A nanobody against a DUF3467 domain-containing protein

A lone arginine supplies the only positive charge in the site considered here, on a DUF3467 domain-containing protein from Methanomicrobiales. The rest of the site includes acidic and aromatic residues and a run of aliphatic side chains spread over strands and loops. All structures and changes in binding described below are computed predictions, and none is an experimental observation.

Target sequence: MPADIQIIAEKAPDYRVISVDGAYTWLNPQAGSIDFFCDVIEPEVDSEGNLSIPAVKRVFLFQVRMTREFYESLAEYMALNVKEAGERG

Starting nanobody sequence: QVQLQESGGGLVQAGGSLRLSCAASGRTFFILLMAWFRQTPGKEREFVAAIIKKDGSTLYADSVKGRLTISRGNAKNTVSLQMNVLKPDDTAVYYCAALRVGFADLYWYWGQGTQVTVSS

Residues are numbered sequentially along each chain, without an antibody numbering scheme. In the starting model, the binder's CDR1 and CDR2 loops cover target Ile41 and the stretch from Pro43 to Val45, while binder Lys54 forms a salt bridge with target Asp21. The framework rests against target Leu51, and CDR3 reaches target Tyr24, Ile53, Val56 and the arginine, Arg58. Every swap is made in the binder, and each trial is compared with the baseline, the best design up to that point.

1. Problem: What follows from Phe30Arg + Leu106Val, in CDR1 and CDR3 respectively? Solution: Predicted affinity is higher, and the pair enters the baseline. Phe30 only grazes target Asp21, whereas Arg30 brings a charge suited to that acidic neighborhood, although it also lies near the like-charged target Arg58. Val106 keeps the leucine's contact with target Val56. Elsewhere, binder Leu32 gains target Asp39 and binder Phe103 adds a backbone hydrogen bond to target Tyr24, while binder Phe29 and Phe37 lose contacts. Neither swap can be credited alone.

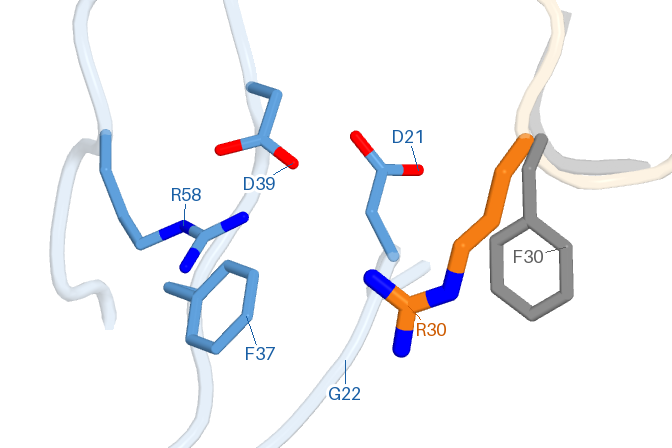
Phe30Arg near target Asp21, Asp39 and Arg58, with the old side chain in gray, the new one in orange and target residues in blue. Here and below, any dashes link polar atoms that lie close in one sampled model; the text counts only contacts that most of the models share.

2. Problem: How does CDR3 respond to Phe103Arg + Ala104Asp? Solution: The design is a better predicted binder, so both swaps carry forward. Like the phenylalanine, Arg103 lies against target Tyr24 and makes backbone hydrogen bonds to Tyr24 and Arg58. Asp104 just brushes Tyr24, where the alanine has no consistent partner. Arginine can pair favorably with an aromatic ring, but such similar contacts do not explain the gain.

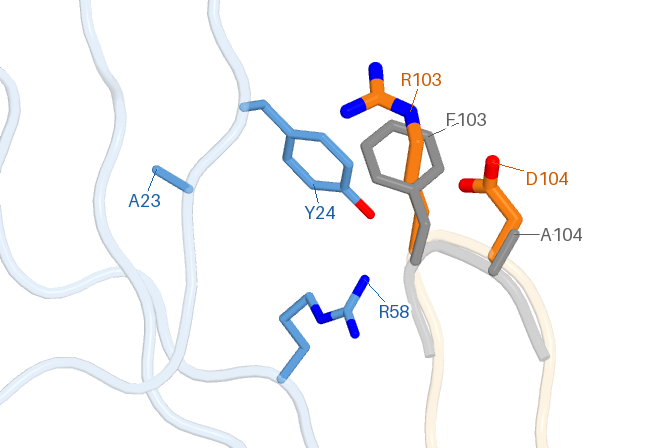
Phe103Arg + Ala104Asp beside target Ala23, Tyr24 and Arg58.

3. Problem: Where does Leu99Asn + Val106Leu, both in CDR3, leave the design? Solution: The pair is predicted to diminish binding and is dropped. The partners do not change: binder position 99 still meets target Ile53, and position 106 target Val56. A polar amide may be a poor neighbor for isoleucine, or the longer leucine may fit less comfortably at 106. The trial cannot separate these possibilities.

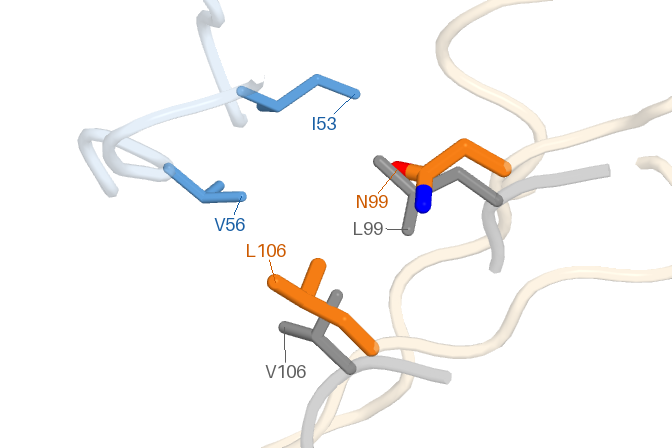
Leu99Asn + Val106Leu with target Ile53 and Val56.

4. Problem: What do the aromatic rings of Leu59Phe + Leu99Tyr do in CDR2 and CDR3? Solution: They are predicted to be neutral, and the baseline stands. Leu59 spans target Pro43, Glu44 and Val45, but Phe59 touches only Pro43. Tyr99 keeps target Ile53 and adds Val56, which binder Val106 gives up. Binder Arg30 and Lys54 also lose their baseline salt bridge and hydrogen bond, respectively, to target Asp39. Gains and losses may offset each other.

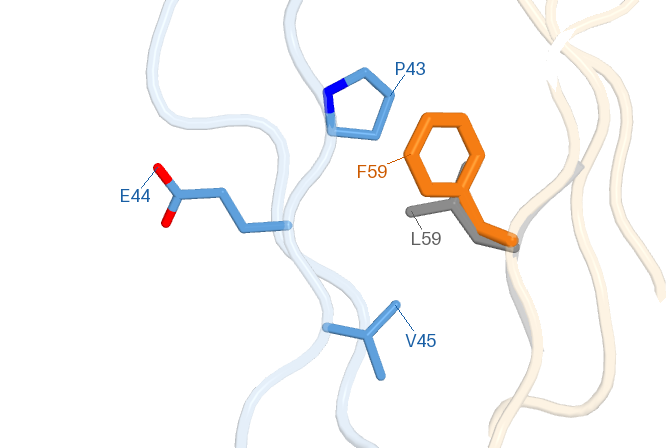
Leu59Phe next to target Pro43, Glu44 and Val45.

5. Problem: What is the effect of moving a side-chain branch with Leu99Ile? Solution: Predicted affinity is about the same, so leucine stays. Ile99 retains target Ile53 and also reaches Ile41. Binder Phe37, Ile52 and Val101 pick up hydrophobic contacts, while binder Trp108 lets go of target Leu51. This nonpolar patch appears to accept either isomer.

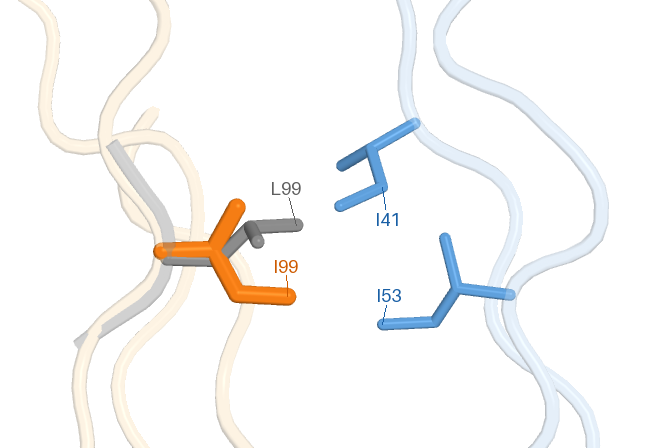
Leu99Ile alongside target Ile41 and Ile53.

6. Problem: How does Leu33Val + Val101Ile fare, shortening a CDR1 side chain and lengthening one in CDR3? Solution: This variant is predicted to bind more weakly and is set aside. Leu33 sits against target Ile41 and Pro43, whereas Val33 only skims Ile41 and Ile53. Position 101 trades target Asp39 for Val56. Binder Leu32 loses Val56, and binder Leu99 and Trp108 both lose Ile53. Valine may be too short to fill the space at 33, though Ile101 could share the blame.

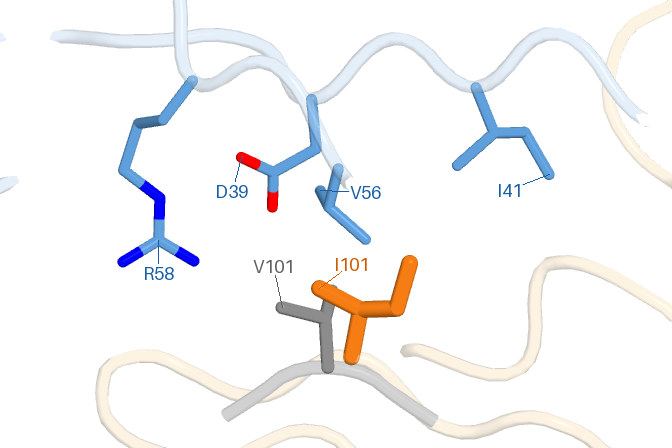
Val101Ile among target Asp39, Ile41, Val56 and Arg58.

7. Problem: What happens when Arg30Thr removes a charge from CDR1? Solution: The swap is predicted to be neutral and is not adopted. In the baseline, Arg30 hydrogen-bonds to the backbone of target Asp21 and forms a salt bridge with Asp39, but lies close to Arg58. Thr30 makes no lasting contact. Attraction and repulsion may roughly cancel for the arginine, so its salt bridge may be worth less than it looks.

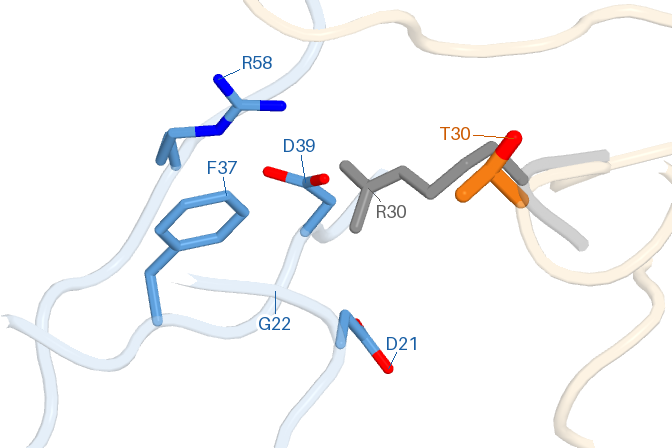
Arg30Thr in the vicinity of target Asp21, Phe37, Asp39 and Arg58.

8. Problem: What comes of Leu33Tyr + Leu59Ile, in CDR1 and CDR2? Solution: Predicted affinity is far lower, and the baseline is retained. In the baseline both leucines touch target Pro43, with Leu33 also covering Ile41 and Leu59 reaching Glu44 and Val45. The variant cannot be placed reliably on the target, so its contacts are unknown. A bulky tyrosine might crowd this surface, or the branching of Ile59 might fit badly.

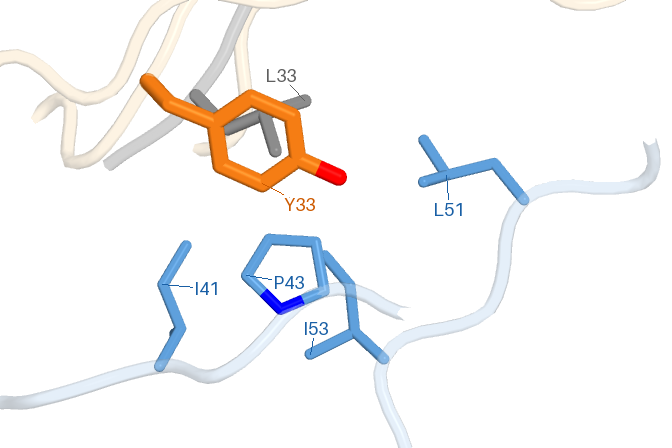
Leu33Tyr with target Ile41, Pro43, Leu51 and Ile53.

9. Problem: What does the uncharged pair Arg103Leu + Asp104Trp do to CDR3? Solution: Predicted binding hardly moves, and the baseline is unchanged. Leu103 preserves the backbone hydrogen bonds to target Tyr24 and Arg58, but its side chain shifts from Tyr24 to target Phe37. Trp104 now leans on Tyr24, which Asp104 only brushes, and nearby hydrophobic contacts rearrange. The backbone bonds survive with phenylalanine, arginine or leucine at 103, suggesting that they depend mainly on the path of the loop.

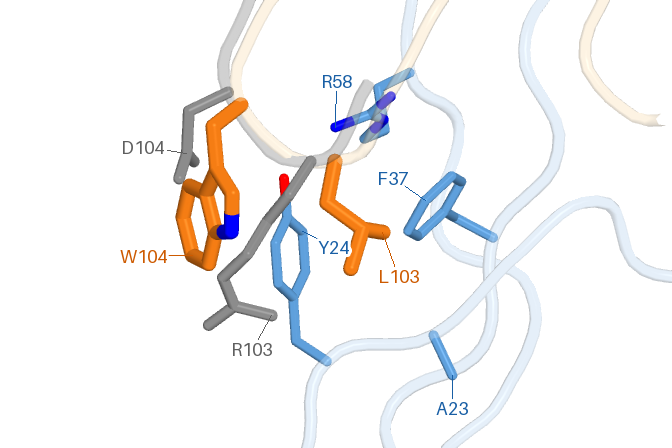
Arg103Leu + Asp104Trp near target Tyr24, Phe37 and Arg58.

10. Problem: How does Leu59Tyr compare on its own in CDR2? Solution: It is predicted to bind about as tightly, and leucine remains. Tyr59 keeps target Pro43 and Val45 but loses Glu44. Binder Leu33 slips off Pro43, and binder Lys54 loses its hydrogen bond to the backbone of target Asp39. As with phenylalanine, there seems to be room for a ring but no advantage in it.

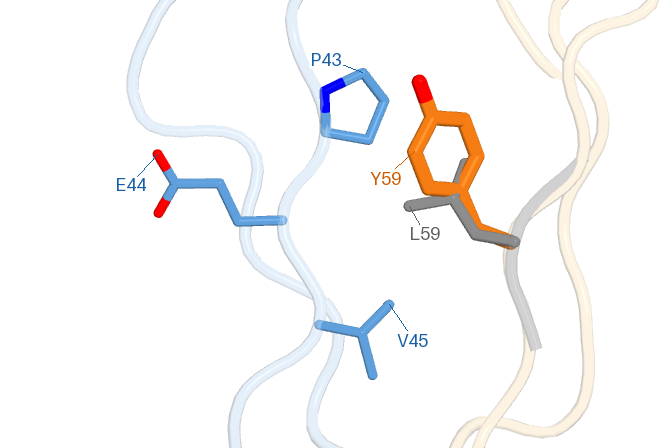
Leu59Tyr beside target Pro43, Glu44 and Val45.

11. Problem: What does Leu33Ile change in CDR1? Solution: The swap is predicted to be neutral, leaving the baseline in place. Ile33 holds target Ile41 and Pro43 and adds Ile53, which binder Leu99 releases. Target Val56 passes from binder Leu32 to Val101, and binder Lys54 loses its hydrogen bond. Set beside the valine and tyrosine variants, this suggests that a leucine-sized side chain suits position 33, although each of those carries another swap.

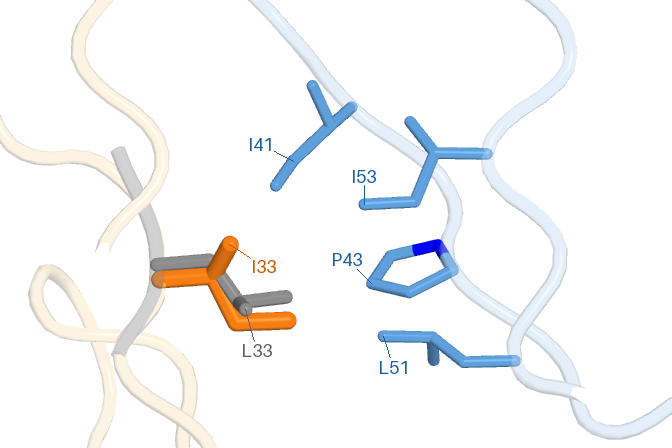
Leu33Ile among target Ile41, Pro43, Leu51 and Ile53.

12. Problem: How does Phe29Asp + Arg30Lys play out in CDR1? Solution: Predicted affinity is essentially level, and neither swap is kept. Position 29 has no steady partner with either side chain. Lys30 only grazes target Asp21 and Gly22, giving up the arginine's hydrogen bond and salt bridge as well as its proximity to target Arg58. Binder Asp104 gains a hydrogen bond to target Tyr24. Again, the arginine's contacts look dispensable.

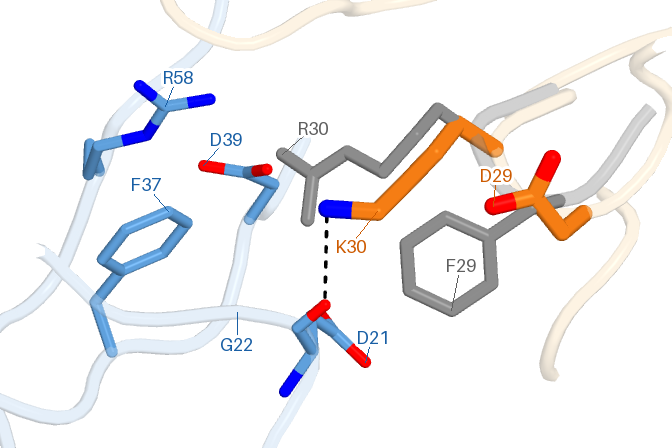
Phe29Asp + Arg30Lys near target Asp21, Gly22, Asp39 and Arg58.

13. Problem: What does the flexible side chain of Leu99Met bring to CDR3? Solution: The design is an equivalent predicted binder, so the baseline holds. Met99 keeps target Ile53 and adds Ile41. Binder Val101 moves from target Asp39 to Val56, binder Leu32 and Val106 lose Val56, and binder Phe37 gains target Leu51. Position 99 seems to tolerate a range of largely nonpolar shapes.

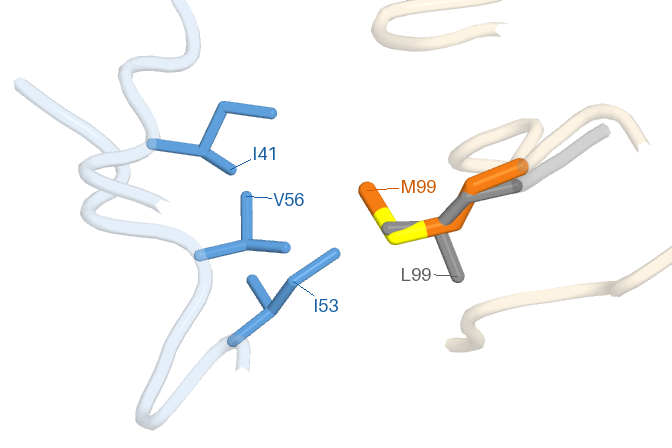
Leu99Met with target Ile41, Ile53 and Val56.

14. Problem: What results from Gly102Ala + Trp108Phe in CDR3? Solution: Together they are predicted to be neutral and are not carried forward. Ala102 maintains the glycine's backbone hydrogen bond to target Arg58. Phe108 loses the tryptophan's contacts with target Leu51 and Ile53. Binder Phe37 gains Leu51 and binder Leu99 gains target Ile41, which may compensate, while the contacts around target Val56 reshuffle.

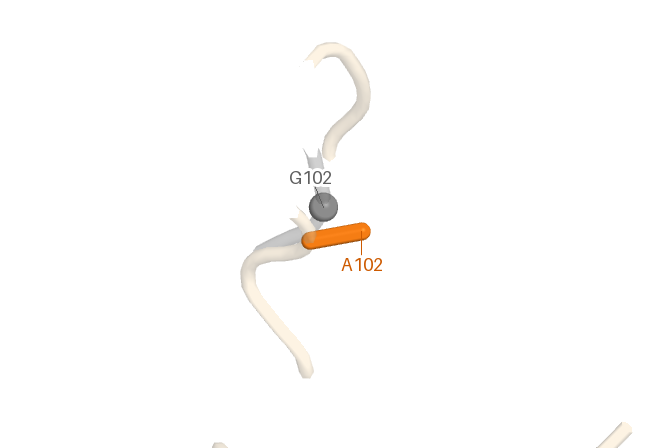
Gly102Ala, with no target residue near enough to be drawn.

15. Problem: What does Val101Ser do in the middle of CDR3? Solution: It is predicted to boost binding and joins the baseline. Val101 presses a nonpolar side chain against target Asp39, whereas Ser101 forms a hydrogen bond with it. No other contact changes, and the gain belongs to this swap alone. A small hydroxyl probably suits the neighboring carboxylate better than methyl groups do.

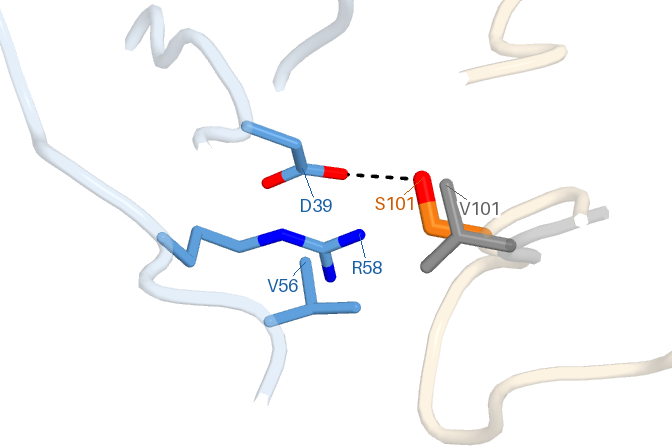
Val101Ser next to target Asp39, Val56 and Arg58.

16. Problem: How does the same loop take Ser101His + Gly102Gln? Solution: The variant is predicted to bind much more weakly, and the baseline stays. His101 still hydrogen-bonds to target Asp39, but Gln102 loses the backbone bond to target Arg58. Binder Arg30 comes away from target Asp21, Phe37 and Arg58. Binder Asp104 gains a hydrogen bond to target Tyr24 and a salt bridge with Arg58, evidently without making up the loss. Added bulk at either position may distort the loop.

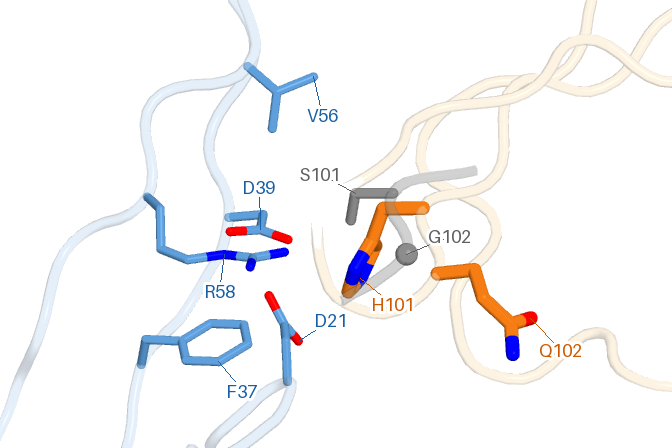
Ser101His + Gly102Gln among target Asp21, Phe37, Asp39, Val56 and Arg58.

The best design overall comes from trial 15 and carries Phe30Arg + Val101Ser + Phe103Arg + Ala104Asp + Leu106Val. Its predicted affinity is far higher than that of the starting nanobody, and its interface is modelled with moderate confidence.

Final sequence: QVQLQESGGGLVQAGGSLRLSCAASGRTFRILLMAWFRQTPGKEREFVAAIIKKDGSTLYADSVKGRLTISRGNAKNTVSLQMNVLKPDDTAVYYCAALRSGRDDVYWYWGQGTQVTVSS

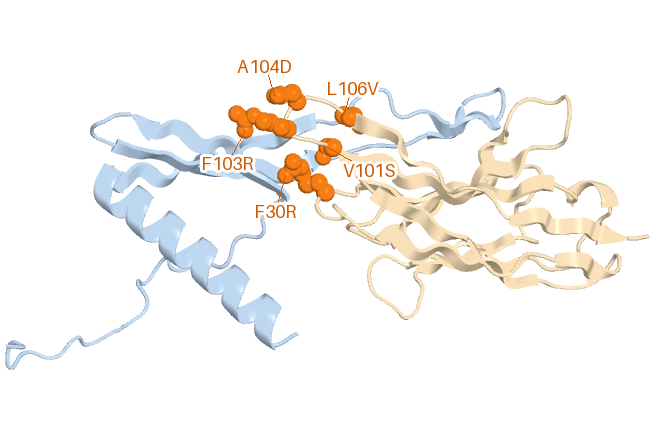
The final complex, with the target in pale blue, the binder in pale orange and the side chains that differ from the start as orange spheres.

What does this target want from a binder? The predictions favor nonpolar cover for its aliphatic surface. Binder Leu32, Leu33, Ile52 and Leu59 collectively cover target Ile41, Pro43, Val45 and Val56, while binder Phe47, Leu99, Val106 and Trp108 meet target Val45, Leu51, Ile53 and Val56. Leucine or isoleucine suits position 33. Position 59 also accepts an aromatic ring, and position 99 accepts isoleucine, methionine or tyrosine.

On the polar side, the clearest predicted preference is for serine at 101, a small hydrogen-bond donor facing target Asp39. Glycine or alanine at 102 preserves the backbone bond to target Arg58, and the backbone at 103 engages both Arg58 and Tyr24, with Arg103 and Asp104 favored as a pair over the starting residues. Binder Lys54 pairs with target Asp21 in the final model but is never varied, whereas Arg30 is replaceable.

The predictions argue against valine or tyrosine at 33, asparagine at 99 and added bulk at 101 and 102. Each warning comes from a paired swap, so the accompanying change may be responsible. Extra hydrophobic contacts alone bring no predicted gain here, while matching a side chain's polarity to its target neighbor does.